Designing a nanobody against a chromo domain-containing protein

The target is a chromo domain-containing protein from Astrocoeniina, possibly a single domain of it: MSDLVGFEVPKMDWTPGPDLLTRFKRFRQKCELLLDGPLKARDGTQKCKYVLLWSGDYGIDLFNTWSLTEDQQKDLKEYWKRFEDHVKPQANHILNRYYLRGLKQNNRP

The starting nanobody, numbered sequentially along its chain: EVQLVESGGGLVQAGDSLRLSCTASGRTSSRYAVAWFRQAPGKEREFVSVIILILGLTDYADSVRGRFSISADSAKNTVYLQMNSLKPEDTAVYYCAVIKDLRYFLSRRPRNYDHWGQGTQVTVSS

Computed backbone of the complex, before any changes:
Amino acid sequence: MSDLVGFEVPKMDWTPGPDLLTRFKRFRQKCELLLDGPLKARDGTQKCKYVLLWSGDYGIDLFNTWSLTEDQQKDLKEYWKRFEDHVKPQANHILNRYYLRGLKQNNRP
Amino acid sequence: EVQLVESGGGLVQAGDSLRLSCTASGRTSSRYAVAWFRQAPGKEREFVSVIILILGLTDYADSVRGRFSISADSAKNTVYLQMNSLKPEDTAVYYCAVIKDLRYFLSRRPRNYDHWGQGTQVTVSS
């Protein structure tokens, strides 16, 4: 079987913009087609590494900031959650950080 | 430029093990994929195994999966192919090769690999 015939290699486009989340969801969908198809028999560690490969240098650099445990490194759901949190609208992420910092500042001594 | 030298080939009996080495010099990068290919007389080069160094991601041709294992020692700039349970049909010249553009990782076509070693002969007698 040809190693490339019939399969588009997924590639994540990390360019900032209003479509970033939509591009991520499309990227994930393409990845899952390969992971549930020709790569179905690969183990969780291998599948996670395929997703990192397809995410490109930016995605690999993000992964290196996560400091995942060995068990987390085998769990593809952890990668999807962290990528999705990264691509969600910045305003929501900023608001969540300010809210958490506000709660910490208001903690009773 | 990267330069590759294979070693560790030889004559063994069926069922034996053998370890091949691919040592890189010159311009190397952990972002390269290093693959093993083999070519039996009268046949085309065929993919055997690949490792993507920065990820430690490995993959194998179905004919060797479970018998061969690829690994790397970055301190020595060396990629290994551990070949267990060797069969006469594993007889070939084994080549290591580098692909610099990881977009082509799923390609097992020799034409997509940028640099090649000179090869090492493995002969498995029955």

All structures and outcomes here are computed rather than measured, with each effect judged from a model of the interface.

1. What happens if the binder's CDR3 changes from leucine 106 to glutamine? Prediction: the replacement is expected to help. Leu106 lies against the target's Leu4, Val9, Tyr50 and Trp54, whereas glutamine keeps only Val9. The binder's Ile54 newly meets target Ile60, but the contacts do not clearly explain the gain. This variant becomes the reference, the design to build on and compare against.

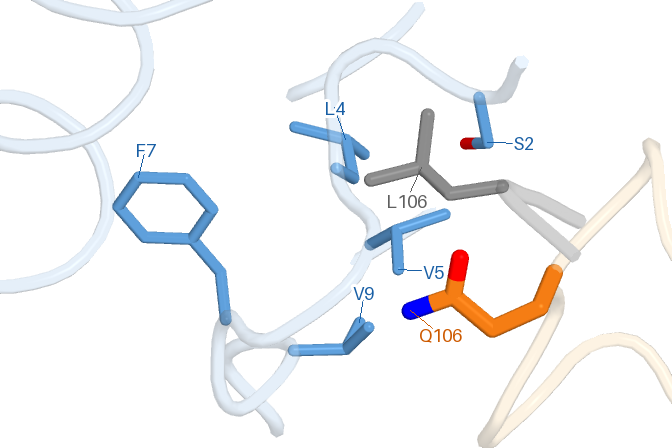
Leucine 106 to glutamine near target Leu4 and Val9, with the old binder overlaid on the new pose (old side chain gray, new orange, target blue). Dashes in these pictures mark polar contacts in a single prediction; some don't hold up in repeat predictions, and the text doesn't count them.

2. How does the binder fare with glycine 56 to aspartate, threonine 58 to asparagine and glutamine 106 to lysine? Prediction: it is expected to be a much weaker binder. In the reference, CDR2 residues Gly56 and Thr58 make backbone hydrogen bonds with target Lys49 and Gln46, and Gln106 touches target Val9. The variant has no reliable placement, and no single replacement can be blamed.

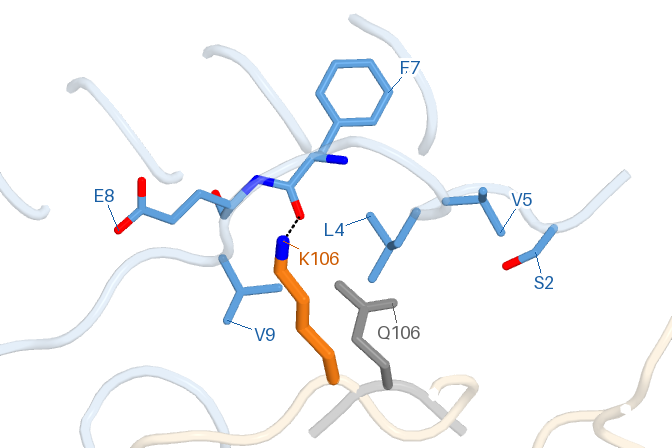
Glutamine 106 to lysine near target Leu4, Glu8 and Val9.

3. What about tyrosine 104 to methionine, in the binder's CDR3? Prediction: the replacement is predicted to be neutral. Neither side chain keeps a steady hold on the target, which probably explains the indifference. The reference retains tyrosine.

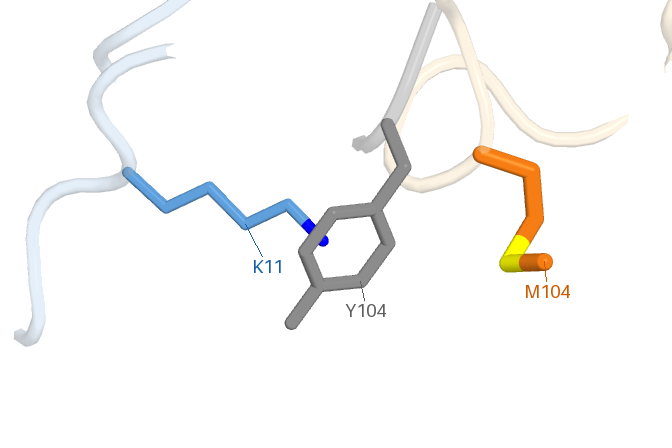
Tyrosine 104 to methionine, with target Lys11.

4. What follows from leucine 57 to valine in the binder's CDR2? Prediction: predicted affinity is far lower. Leu57 rests against Gln46, Lys49 and Tyr50 on a target helix, and with valine the model cannot dock the binder confidently. Valine is also hydrophobic, but it is shorter and branches closer to the backbone, so it may not fill the same space.

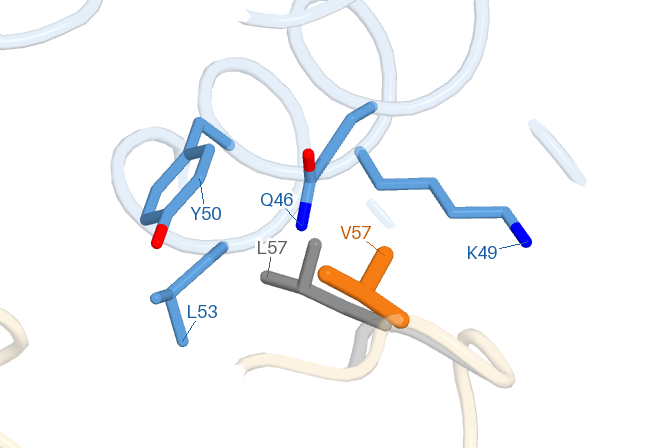
Leucine 57 to valine, overlaid on the earlier pose beside target Gln46, Lys49 and Tyr50.

5. What does aspartate 59 to asparagine do in the binder's CDR2? Prediction: it is predicted to be harmful. Asp59 forms a salt bridge with target Arg42, while the uncharged asparagine hydrogen-bonds to target Ser2 instead. Binder Leu55 also loses target Ile60, and binder Gly56 loses its bond to Lys49. The two side chains have similar shapes, so the charge probably matters.

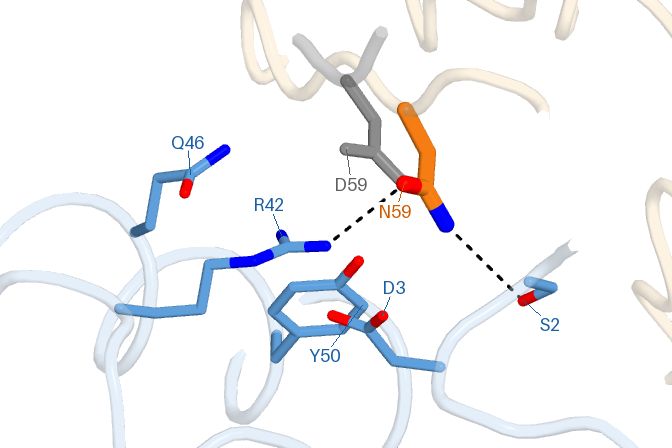
Aspartate 59 to asparagine near target Ser2 and Arg42.

6. Suppose the binder takes leucine 57 to aspartate, leucine 102 to glutamate and phenylalanine 105 to methionine? Prediction: the combination is expected to hurt badly. No dependable complex emerges. In the reference, Leu57 sits on the target helix while CDR3 residues Leu102 and Phe105 cover target Leu53. Burying acidic groups there would plausibly be costly, though the three effects cannot be separated.

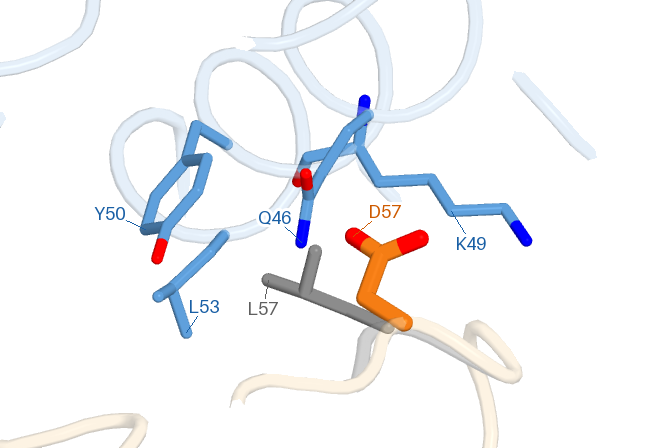
Leucine 57 to aspartate, overlaid on the earlier pose beside target Lys49 and Tyr50.

7. And if the binder receives glycine 56 to isoleucine, leucine 57 to phenylalanine and leucine 102 to phenylalanine? Prediction: predicted affinity is again much lower, with no trustworthy pose. The original residues engage target Gln46, Lys49, Tyr50 and Leu53. All three replacements add bulk, so crowding is a possible cause.

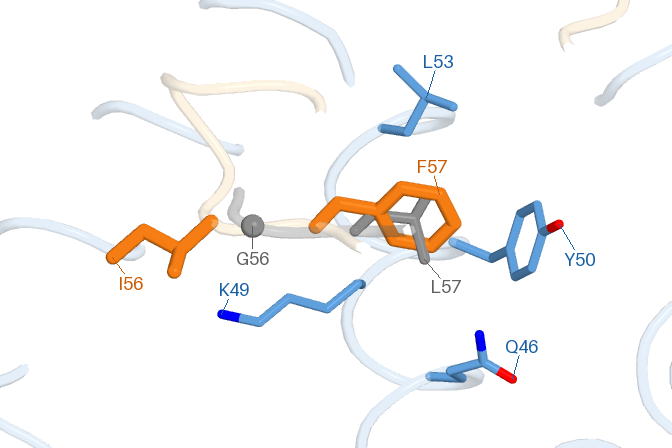
Leucine 57 to phenylalanine and glycine 56 to isoleucine near target Lys49 and Tyr50.

8. What does the binder's leucine 102 to phenylalanine do alone? Prediction: it is predicted to be strongly deleterious. Leucine nestles against target Leu53, but with phenylalanine the binder's placement becomes uncertain, suggesting too little room for an aromatic ring. This replacement could by itself account for variant 7.

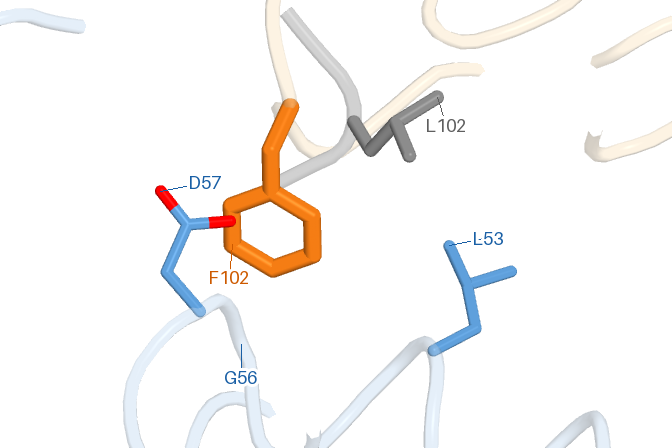
Leucine 102 to phenylalanine, overlaid on the earlier pose beside target Leu53 and Asp57.

9. How does arginine 108 to glutamine play out in the binder's CDR3? Prediction: the variant is expected to be a much stronger binder. Arg108 touches target Ser2 but brings its positive charge close to target Arg42. Glutamine keeps the Ser2 contact, adds a hydrogen bond to it and removes that repulsion, which probably outweighs the new proximity of binder Asp62 to target Asp3. This variant becomes the reference.

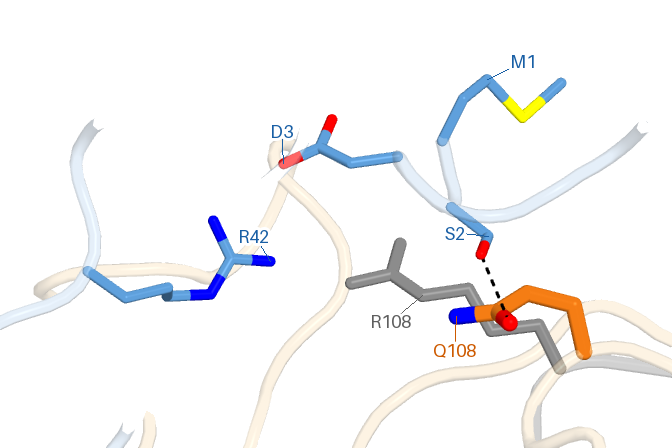
Arginine 108 to glutamine near target Ser2 and Arg42.

10. What comes of tyrosine 32 to tryptophan, isoleucine 54 to asparagine and asparagine 112 to glutamate in the binder? Prediction: together they are expected to hurt. Positions 32 and 112 make no lasting target contact before or after. In CDR2, Asn54 only grazes target Ile60, where isoleucine sits snugly, and binder Ile52 loses target Leu53. Position 54 is therefore the natural suspect.

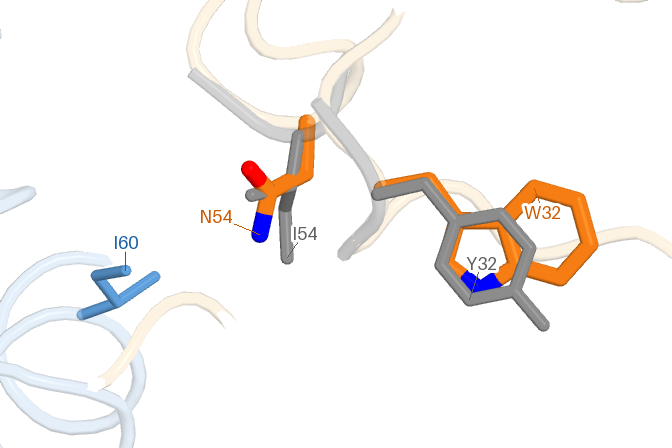
Isoleucine 54 to asparagine and tyrosine 32 to tryptophan, with target Ile60.

11. What does the binder's isoleucine 54 to asparagine do by itself? Prediction: predicted affinity is lower. The contact with target Ile60 fades again, and binder Ile52 again leaves target Leu53. This supports the suspicion from variant 10: a polar amide seems a poor partner for this hydrophobic spot.

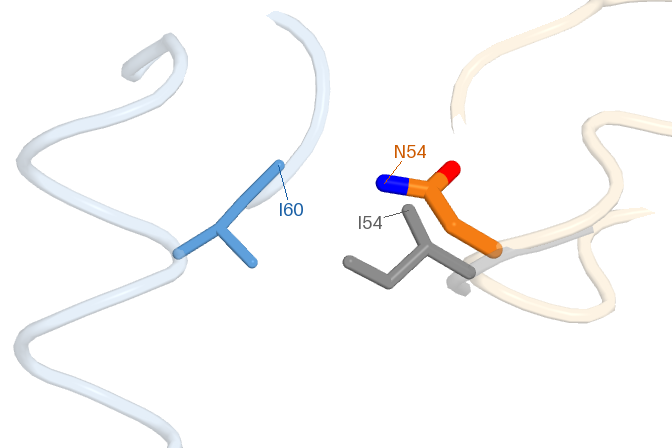
Isoleucine 54 to asparagine beside target Ile60.

12. What is the effect of threonine 28 to isoleucine in the binder's CDR1? Prediction: the replacement is predicted to be deleterious. Neither residue touches the target consistently. Binder Leu57 loses target Gln46, but the contacts offer no direct explanation.

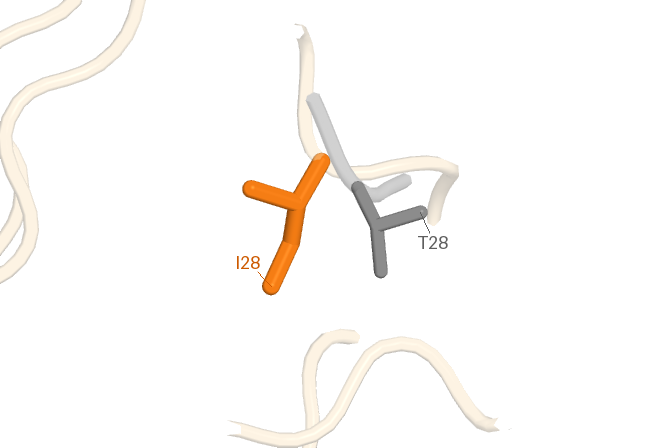
Threonine 28 to isoleucine, with no target residue close enough to draw.

13. How about serine 30 to aspartate, also in the binder's CDR1? Prediction: it is predicted to be harmless, without offering a gain. Neither residue has a steady target partner. Elsewhere, binder Gln108 stops packing against target Ser2, and binder Asp62 moves away from target Asp3. The reference keeps serine.

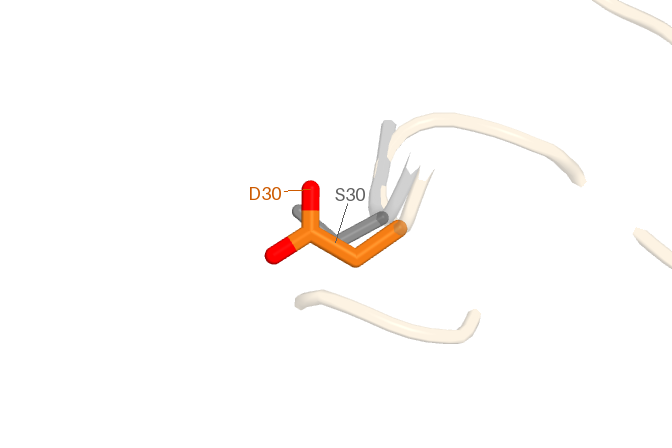
Serine 30 to aspartate, with no target residue close enough to draw.

14. What if the binder combines leucine 55 to isoleucine, glutamine 108 to arginine and proline 110 to alanine? Prediction: this is expected to hurt greatly. Ile55 keeps leucine's contacts with target Leu52, Leu53 and Ile60 but loses the backbone hydrogen bond to Lys49. Arg108 trades target Ser2 for Met1, position 110 stays out of steady contact, and binder Asp59 loses its bond to target Tyr50. Undoing variant 9 probably contributes, though its share is unknown.

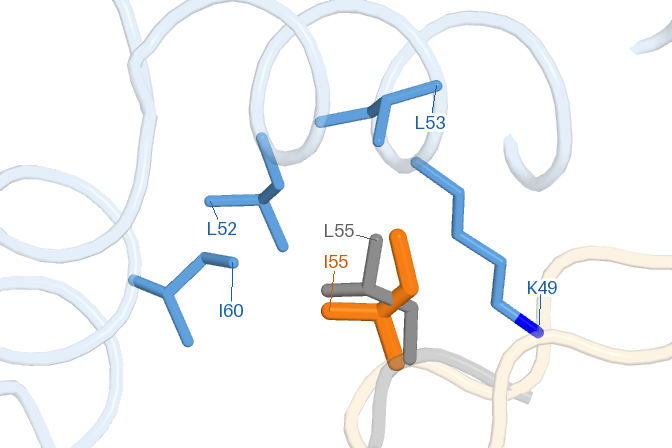
Leucine 55 to isoleucine among target Lys49, Leu52, Leu53 and Ile60.

15. How does the binder respond to isoleucine 54 to phenylalanine? Prediction: it is expected to be a far weaker binder. Both residues lie against target Ile60, so the contacts do not explain the drop. Taken with the asparagine result, it suggests that this position needs a particular shape as well as hydrophobicity.

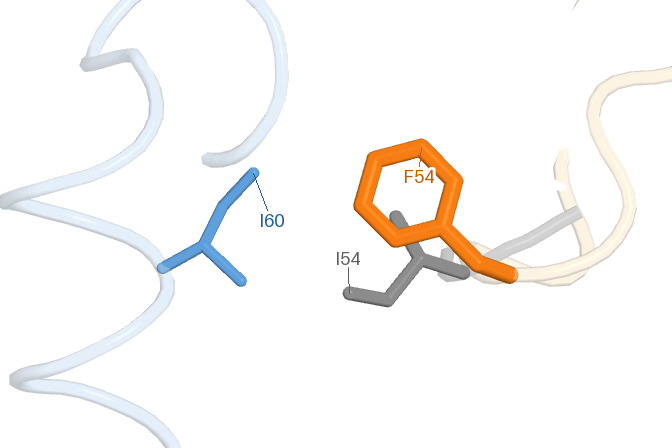
Isoleucine 54 to phenylalanine beside target Ile60.

16. What results from isoleucine 52 to valine, glycine 56 to aspartate and leucine 102 to proline in the binder? Prediction: the set is predicted to be beneficial. Val52 and Pro102 both preserve contact with target Leu53, and Asp56 keeps the backbone hydrogen bond to Lys49. Binder Arg103 gains Leu53 and Gln106 gains target Leu4, while Leu57 loses Gln46. Compact side chains may let the loops settle closer, but no one replacement earns the credit. Asp56, also present in variant 2, is evidently acceptable in this setting. This variant becomes the reference.

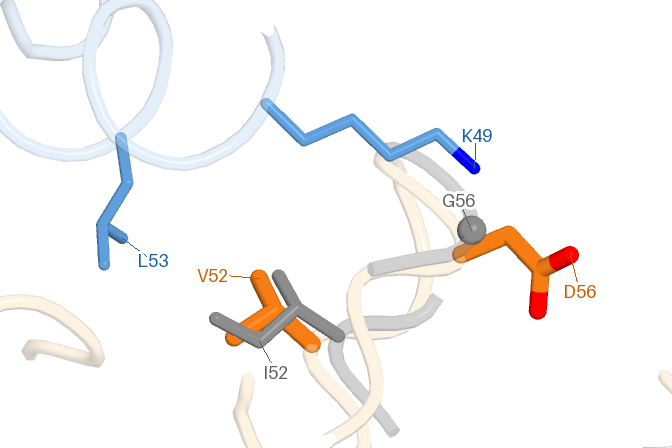
Glycine 56 to aspartate and isoleucine 52 to valine near target Lys49 and Leu53.

17. Where do serine 30 to aspartate, isoleucine 54 to asparagine and tyrosine 113 to phenylalanine leave the binder? Prediction: predicted affinity is much lower. Positions 30 and 113 have no stable target contact in either form. Asn54 once more scarcely reaches target Ile60, and binder Arg103 loses target Leu53. Variants 11 and 13 point toward Asn54, although it may not explain the whole decline.

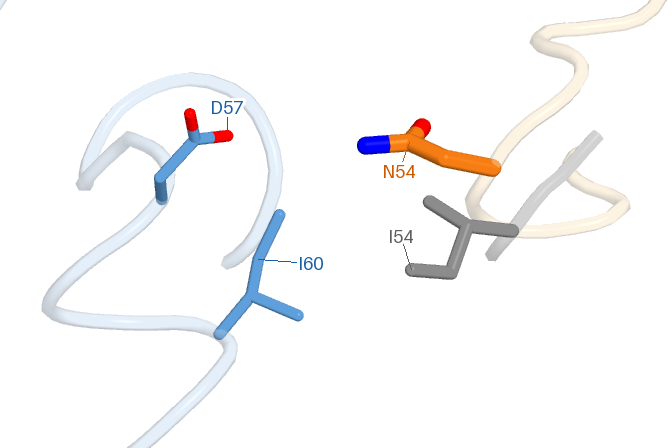
Isoleucine 54 to asparagine near target Asp57 and Ile60.

18. What happens with leucine 57 to glycine, aspartate 59 to serine and proline 102 to leucine in the binder? Prediction: the combination is predicted to be very harmful, leaving no convincing pose. Glycine removes the side chain that meets target Lys49, Tyr50 and Leu53, and serine lacks the charge that pairs with Arg42. Those losses seem likelier causes than Leu102, which contacts target Leu53 in earlier references.

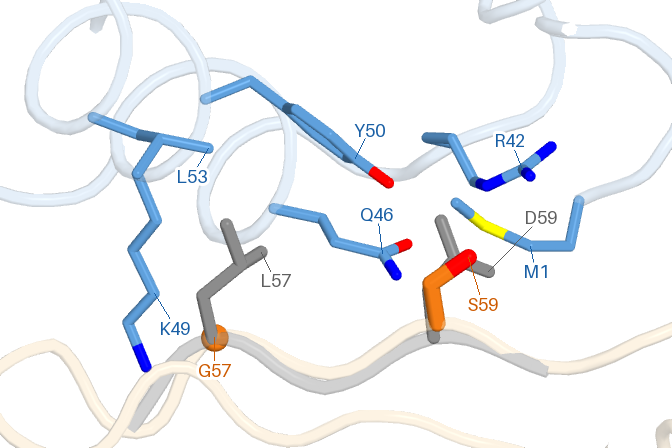
Leucine 57 to glycine and aspartate 59 to serine, overlaid on the earlier pose near target Arg42 and Tyr50.

The best design is variant 16, which carries Val52, Asp56, Pro102, Gln106 and Gln108. Its interface is modelled confidently, and its predicted affinity is far higher than that of the starting nanobody: EVQLVESGGGLVQAGDSLRLSCTASGRTSSRYAVAWFRQAPGKEREFVSVIVLILDLTDYADSVRGRFSISADSAKNTVYLQMNSLKPEDTAVYYCAVIKDPRYFQSQRPRNYDHWGQGTQVTVSS

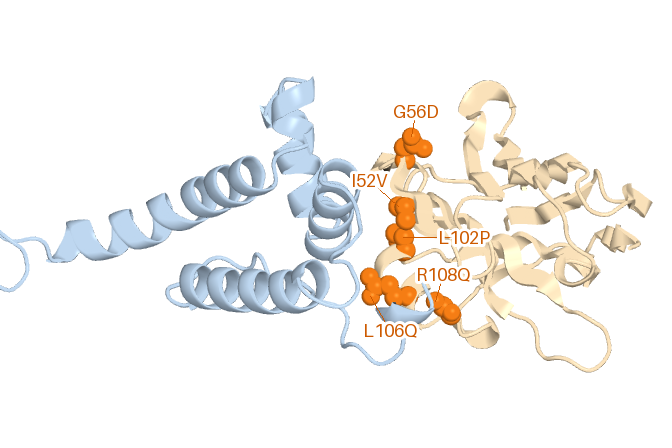
The final complex, with the target pale blue, the binder pale orange and side chains that differ from the start as orange spheres.

The predictions favor a binder that covers the target's helical surface around Tyr50, Leu53 and Ile60 with closely fitting hydrophobic side chains. Binder Ile54 and Leu57 are each preferred to the alternatives tried, while Val52, Leu55, Pro102 and Phe105 surround target Leu53. Backbone hydrogen bonds tie binder positions 55 and 56 to target Lys49, and position 58 to Gln46.

Around that core, the models favor a negative charge at binder position 59 for target Arg42, and neutral, polar glutamines at 106 and 108 facing the target's N-terminal stretch. Binder Arg31 pairs with target Asp57 and Asp61, although no variant tests it. The predictions argue against phenylalanine at binder positions 54 or 102, asparagine at 54 or 59, a shorter side chain at 57, and arginine at 108 near the target's own Arg42.